# Minibinder mutations against an IrrE N-terminal-like protein

The target is an IrrE N-terminal-like domain-containing protein from Pelagibacterium.

Target sequence: MLTDDQIESLAEQFRIDVAIEHDFIPNMLEVLDKMKRQDMILDVQFFPDGQFGMSEAYYAPDSRTMHLSHTCASNQMPQHRFTVAHEIAHLLAGHKFTRHRRVDHGQQFGSEVKKNEREADKIAAAILVPEKLADVDMLTSARTLANRFGVSLSMANYRLKTLQERYRIRHGIQRKPLPPVKLAPDGSIVLAVAEEFDTGDYNAAAKEMARNARRWNGD

Starting binder: SKELKRAFIQEEIKELTSEFRDNAEMIDDSPGLSEEEKEKMKEAQDEVYEENLQNFLDMLKELE

Backbone model:
């Protein structure tokens, strides 16, 4: 499994390789054409939409061919671009067992398929919402990010959380988690056992701010 | 940039403070805790909140 840093680097290099590093909403057919020109794939083939016109794609590693439904190839909706990027991600990660190949191998590969699908989702999100272009948008909203990069709200929420965490780690903007406060099934609160604390090390100004924050509804 | 880093730190303070307030409310509303238990648990929240807040305020001061 690739690390988070490896995923970001892989997506960044791919965007450079196919000359979309400055594109917010790339045309994924043009991306596939550039991949073909660079011998990353041999061919792109199209197949008729199913009964419901769903966006479908899969990468066939044995033939090095990307297969797209006609609806997927239209590049009109966020799911069209994500579907293509997800399959590109399988290629980039070298996945052998994916959801499109699970049926051929039975249940014994189910956990590997789940891991590979999750990894492909992460790579696809990094391709479509690159860290370098999203810098200004990290603090706005998932809706703003979704609109600018042409991705679903669900994927924008995931990516925003990921990019914010990466920014915080990179700049040392981290915090200790507050002691958990959880609900038991019967509706009572299940709390972490309170530890005795030596308040002598406690900054009086911070203590006063904490008291004020509990009563204060604003900034 | 400094502006972006400041904005991140300010947002973290806001999110931390919101979680802190929610936790204090949940503790206060608990039917299964004595007032002494509630106070001890809120003191545990306070200590972690105040440590985090001081660190963030120090970071903001360095950006000035």
């Amino acid at each position: 499994m690739l690390t988070d840093d490896q995923i970001e680097s892989l997506a960044e290099q791919f965007r450079i390789d196919v000359a979309i590093e400055h594109d917010f909403i790339p045309n994924m057919l043009e991306v596939l054409d550039k991949m073909k020109r660079q011998d990353m794939i041999l061919d792109v083939q199209f197949f008729p939409d199913g009964q419901f016109g769903m966006s479908e794609a899969y990468y066939a590693p044995d033939s090095r061919t990307m297969h797209l439904s006609h609806t997927c190839a239209s590049n009109q909706m966020p799911q069209h671009r994500f579907t293509v990027a997800h399959e590109i991600a399988h290629l980039l990660a070298g996945h052998k067992f994916t959801r499109h190949r699970r049926v051929d191998h039975g249940q014994q590969f189910g956990s590997e398929v789940k891991k590979n699908e999750r990894e492909a989702d992460k790579i696809a999100a990094a391709i479509l919402v690159p860290e370098k272009l999203a810098d200004v948008d990290m603090l706005t909203s998932a809706r703003t990010l979704a609109n600018r990069f042409g991705v679903s709200l669900s994927m924008a929420n995931y990516r925003l959380k990921t990019l914010q965490e990466r920014y915080r780690i990179r700049h040392g903007i981290q915090r200790k988690p507050l002691p958990p406060v959880k609900l038991a099934p019967d509706g009572s609160i299940v709390l972490a056992v309170a530890e005795e604390f030596d308040t002598g090390d406690y900054n009086a100004a911070a203590k006063e701010m904490a008291r004020n924050a509990r009563r204060w509804n604003g900034d | 940039s400094k502006e972006l880093k400041r904005a991140f730190i300010q947002e973290e303070i806001k999110e931390l403070t919101s979680e802190f307030r929610d936790n204090a409310e949940m503790i206060d509303d608990s039917p299964g805790l004595s007032e002494e238990e509630k106070e001890k648990m809120k003191e545990a929240q306070d200590e972690v909140y105040e440590e985090n807040l001081q660190n963030f305020l120090d970071m903001l001061k360095e950006l000035e």

All structures and effects here come from comparing computed models, and none is measured.

## The two binder helices

Q: In trial 1, how does E12Y/S30I change predicted binding? Binder Glu12 (helix 1) touches target Ile173 and forms a salt bridge with Arg168; loop residue Ser30 meets target Ile189.

A: It erodes it severely against the starting design, our first template. The variant cannot be placed reliably. Losing the charge pair may contribute, but Ile30 could too.

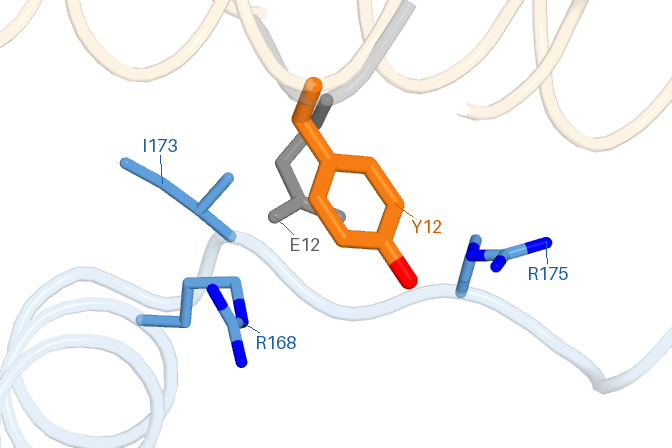
E12Y near target Arg168, Ile173 and Arg175, with the old side chain gray, the new orange and the target blue. Dashes in these pictures mark polar contacts in a single prediction; some don't hold up in repeat predictions, and the text doesn't count them.

Q: Does trial 2, M41A/E47D in helix 2, improve predicted binding? Met41 rests on target Leu191; Glu47 has no steady partner.

A: No, it makes it worse. Ala41 only grazes Leu191, suggesting lost hydrophobic contact, and Asp47 stays unpaired. The binder shifts, reaching target Asp137 and Met138 while its Glu51 leaves target Lys176.

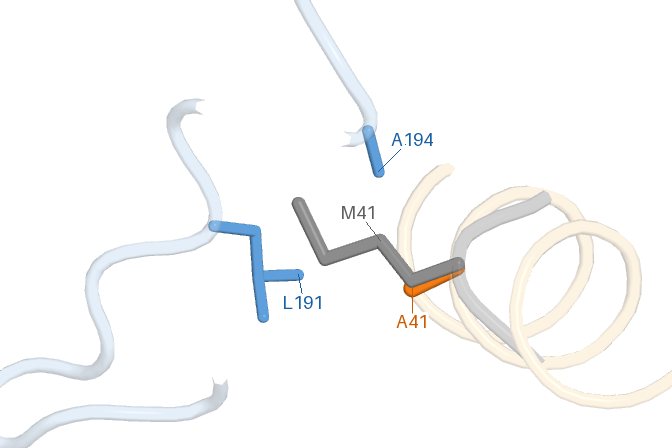
M41A with target Leu191 and Ala194.

Q: What is expected of trial 3, L4I/A7V in helix 1? Leu4 touches target Leu139 and Tyr167; Ala7 has no steady contact.

A: Binding is likely much impaired, with no dependable pose. Both replacements branch at the beta carbon, which may strain the helix.

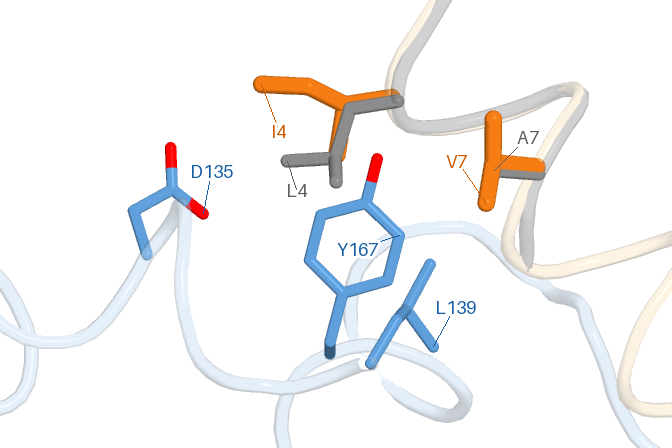
L4I/A7V with target Asp135, Leu139 and Tyr167.

Q: In trial 4, what does E50Q/M59S in helix 2 do? Glu50 has no steady partner; Met59 brushes target Gly172 and Ile173.

A: It sharply erodes predicted binding and leaves the placement uncertain. Such sparse original contacts do not explain the loss.

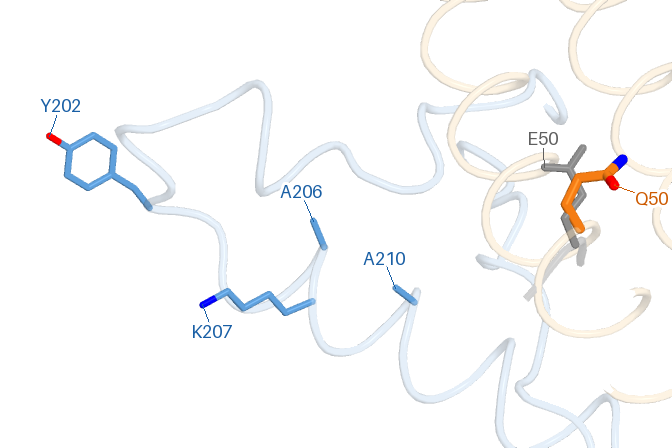
E50Q with target Tyr202, Ala206, Lys207 and Ala210.

Q: Does trial 5, F8R/K40W, improve predicted binding? Phe8 (helix 1) nestles among target Leu139, Gln164, Tyr167 and Arg168; Lys40 (helix 2) has no steady contact.

A: No, it is far worse, with no reliable pose. A positive charge beside target Arg168 probably substitutes poorly for the ring, though Trp40 may share responsibility.

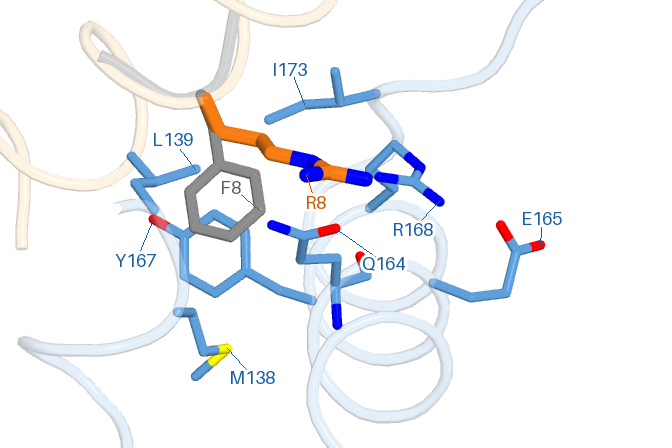
F8R with target Leu139, Gln164, Tyr167 and Arg168.

Q: What is expected of trial 6, L4M/E12R in helix 1? Leu4 contacts target Leu139 and Tyr167, and Glu12 pairs with target Arg168.

A: Binding is likely greatly impaired, and the pose is uncertain. Arginine may turn attraction into repulsion. Both replacements of Glu12 remove its charge, although neither comes alone.

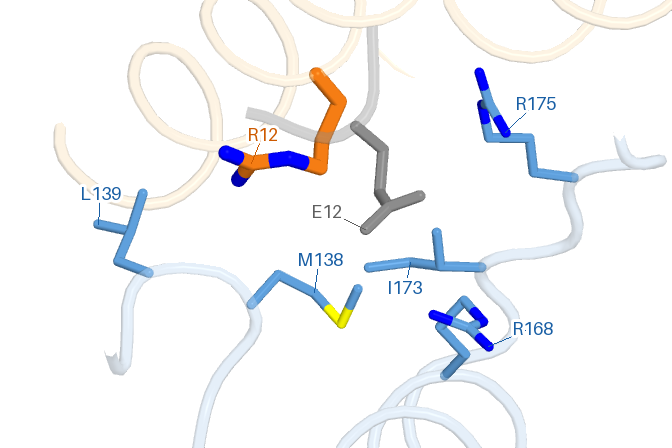
E12R with target Arg168, Ile173 and Arg175.

Q: In trial 7, how does F20M/M41F change predicted binding? Phe20 (helix 1) grazes target Leu178; Met41 (helix 2) lies against target Leu191.

A: It erodes it. The pose shifts, yet both positions keep their partners, so contacts give no clear reason. Flexible methionine may fit position 41 better than either alanine or phenylalanine.

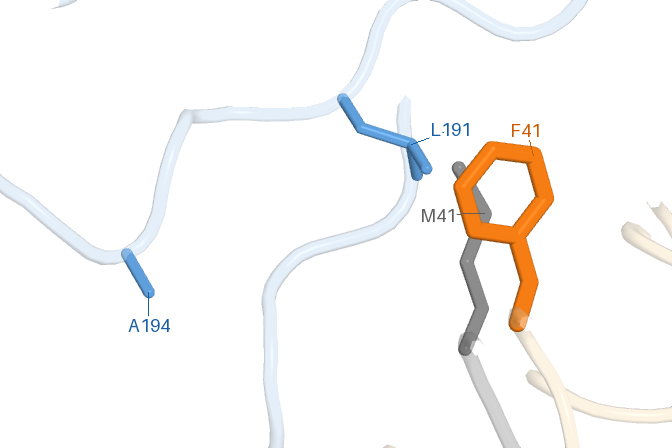
M41F with target Leu191 and Ala194.

## The binder loop and its flanking helices

Q: Does trial 8, E11N/P31K, improve predicted binding? Neither Glu11 (helix 1) nor Pro31 (loop) has a steady target contact.

A: Yes, and this variant becomes the template. Asn11 touches target Leu139, while Lys31 meets target Gly187 with a backbone-to-backbone hydrogen bond. The pose shifts, and binder Phe56 leaves target Gln174. Either new contact could account for the gain.

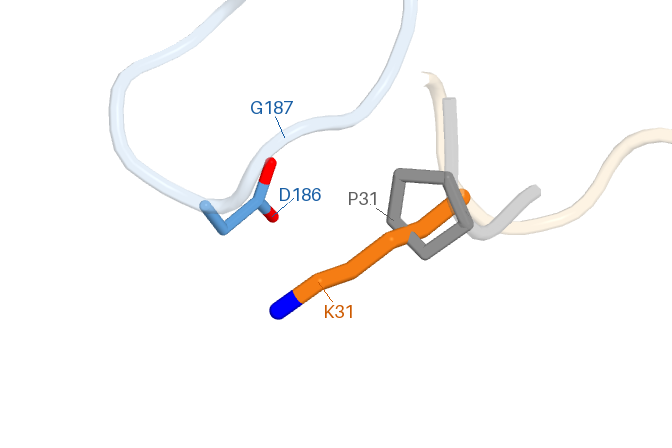
P31K with target Asp186 and Gly187, the old binder laid onto the new pose.

Q: What is expected of trial 9, K5V/E36G? Lys5 (helix 1) leans on target Ile173; Glu36 (helix 2) has no steady partner.

A: Binding is likely far weaker than the template's, with no trustworthy placement. Valine has less reach than lysine, and glycine may loosen helix 2.

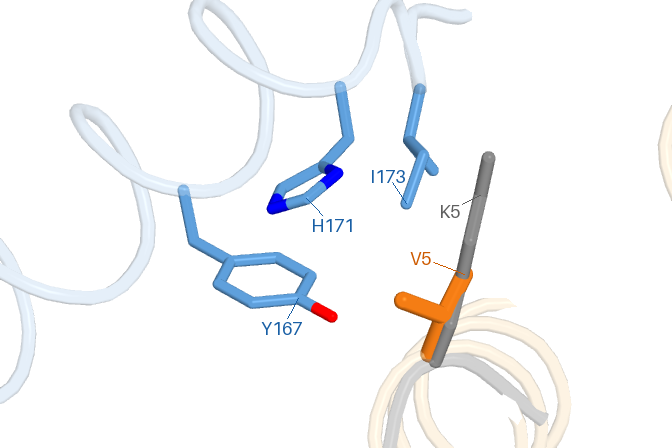
K5V with target Tyr167, His171 and Ile173.

Q: In trial 10, what does N23H/E39A do? Asn23 (helix 1) touches target Val181; Glu39 (helix 2) has no steady contact.

A: It leaves predicted binding about as is, so the template stays. His23 keeps Val181, reaches target Leu178 and hydrogen-bonds to the target's Pro179 backbone; Ala39 remains unengaged. Extra contacts need not bring a gain.

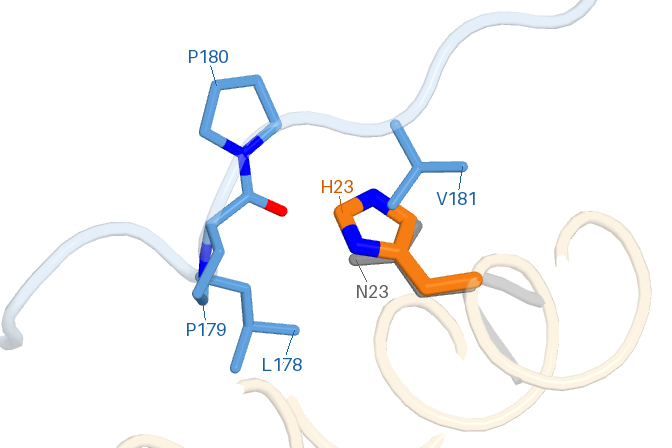
N23H with target Leu178, Pro179 and Val181.

## Around target Ile173 and Arg175

Q: Does trial 11, E19M/M59F, improve predicted binding? Glu19 (helix 1) pairs with target Arg175 and touches Leu178; Met59 (helix 2) contacts target Ile173.

A: No, it is much worse. Met19 keeps Leu178 but loses the salt bridge, and Phe59 covers target Gly172 and Ile173. Binder Glu12 gains a bridge to Arg175 but loses packing with Arg168, binder Lys5 trades Ile173 for His171, and binder Leu4 leaves Tyr167. Either the lost charge or the bulkier ring may unseat helix 1.

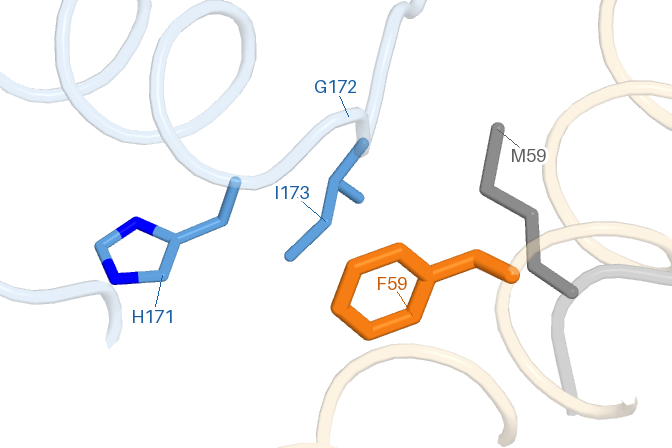
M59F with target His171, Gly172 and Ile173.

Q: What is expected of trial 12, L4E/L16D in helix 1? Leu4 touches target Tyr167; Leu16 lies against target Arg175 and Leu178.

A: Binding is likely improved, and this becomes the template. Glu4 meets target Val136. Asp16 and binder Glu12 both form salt bridges with Arg175, while binder Glu19 gives up its own. Binder Asn11 moves from target Leu139 to Thr140. Better charge pairing is a plausible reason, but Glu4 may contribute.

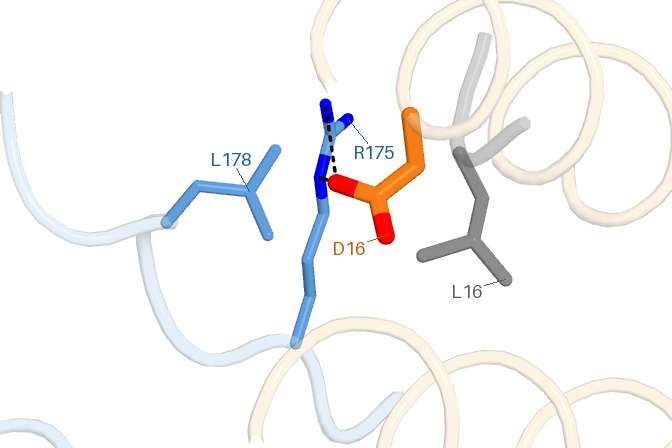
L16D with target Arg175 and Leu178.

## Along helix 1 and into the loop

Q: In trial 13, how does N23Q/M26I in helix 1 change predicted binding? Both original residues touch target Val181, and Met26 also reaches Leu183.

A: It erodes it badly. The new side chains keep the same partners, so contacts do not explain the drop.

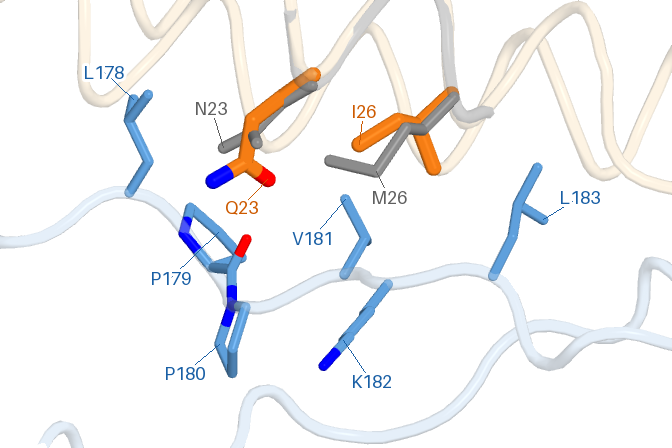
N23Q/M26I with target Val181 and Leu183.

Q: Does trial 14, K5I/Y49S, improve predicted binding? Lys5 (helix 1) contacts target Ile173; Tyr49 (helix 2) skims target Leu178.

A: No, it is far worse, without a reliable pose. As with valine, beta branching may suit position 5 poorly, though losing Tyr49 could also disturb the binder's fold.

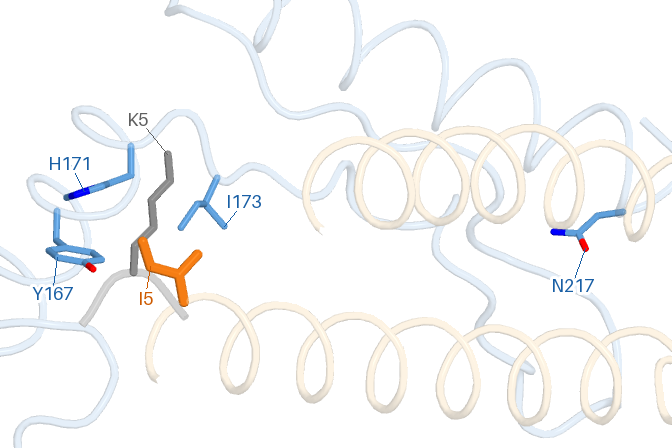
K5I with target Tyr167, His171 and Ile173.

Q: What is expected of trial 15, E4I/S30F? Glu4 (helix 1) touches target Val136; Ser30 (loop) touches target Ile189.

A: Binding is likely much impaired. Ile4 only brushes target Leu139 and Tyr167, while Phe30 spans target Val181 and Ile189. Isoleucine at 4 and larger hydrophobes at 30 also accompany earlier losses, so either may fit poorly.

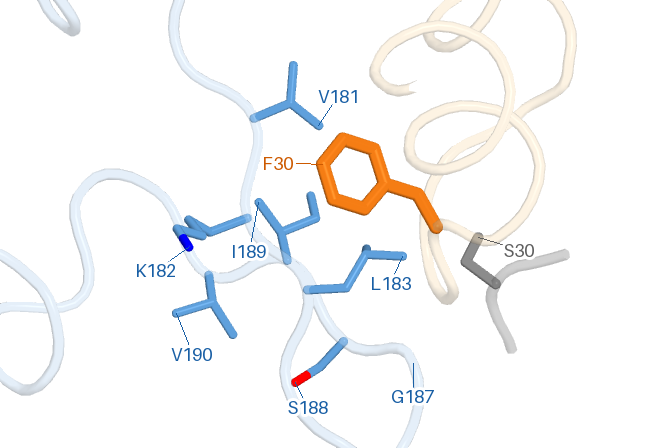
S30F with target Val181, Leu183 and Ile189.

Q: In trial 16, what does N11Q/K31E do? Asn11 (helix 1) meets target Thr140; Lys31 (loop) bonds backbone to backbone with target Gly187.

A: It severely erodes predicted binding, leaving the placement uncertain. Glu31 might be repelled by nearby target Asp186, or Gln11 may be too long.

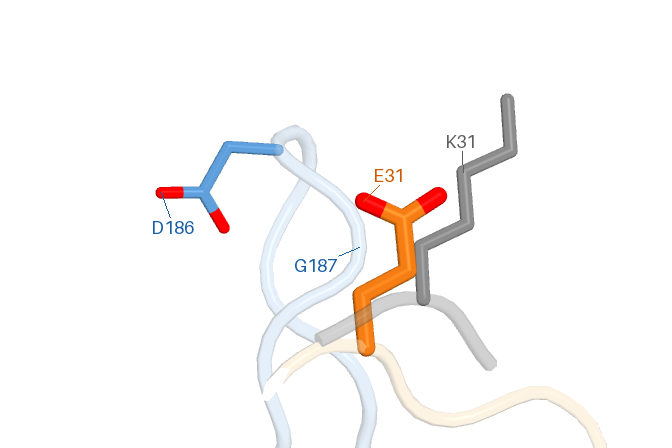
K31E with target Asp186 and Gly187.

Q: Does trial 17, K31S/L33M in the loop, improve predicted binding? Lys31 holds target Gly187; Leu33 grazes target Ile189.

A: No, it is much worse, with no dependable pose. Serine and glutamate could both make the backbone bond, so lysine's side chain may matter, although neither substitution is tested alone.

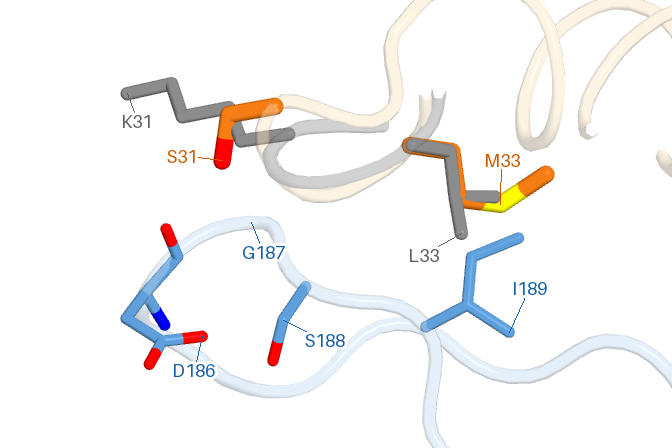
K31S/L33M with target Asp186, Gly187 and Ile189.

## What this target wants

The best design carries L4E/E11N/L16D/P31K from trials 8 and 12. Its interface is confidently modelled, and its predicted binding is far better than the starting design's.

Final binder: SKEEKRAFIQNEIKEDTSEFRDNAEMIDDSKGLSEEEKEKMKEAQDEVYEENLQNFLDMLKELE

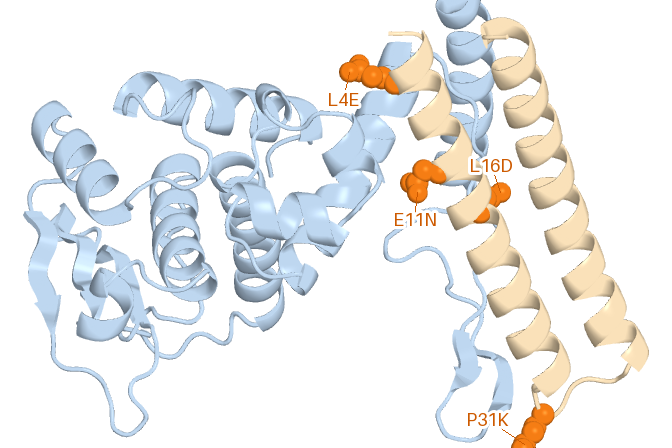
The final complex, target pale blue and binder pale orange, with side chains that differ from the start as orange spheres.

Because mutations come in pairs, individual preferences remain inferences. On helix 1, the predictions favor aromatic Phe8 among target Leu139, Tyr167, Arg168 and Ile173. They also favor an acidic cluster: binder Glu12, Glu15 and Asp16 all pair with target Arg175, and Glu12 with Arg168 too. Nearby, binder Glu4, Lys5 and Asn11 meet target Val136, Ile173 and Thr140, respectively.

Further along, the models favor binder Asn23, Met26 and Ile27 against target Val181, small Ser30 beside target Ile189, and Lys31 at target Gly187. On helix 2, flexible Met41 now meets target Ile189, and Val48, Phe56 and Met59 supply further hydrophobic contact. Binder Gln45 and Asn52 hydrogen-bond to the target backbone, and Glu51 pairs with target Lys176.

The predictions argue against arginine at binder position 8, removing the acid at 12, beta branching at 4 or 5, bulky hydrophobes at 30, and replacing Lys31 or Met41.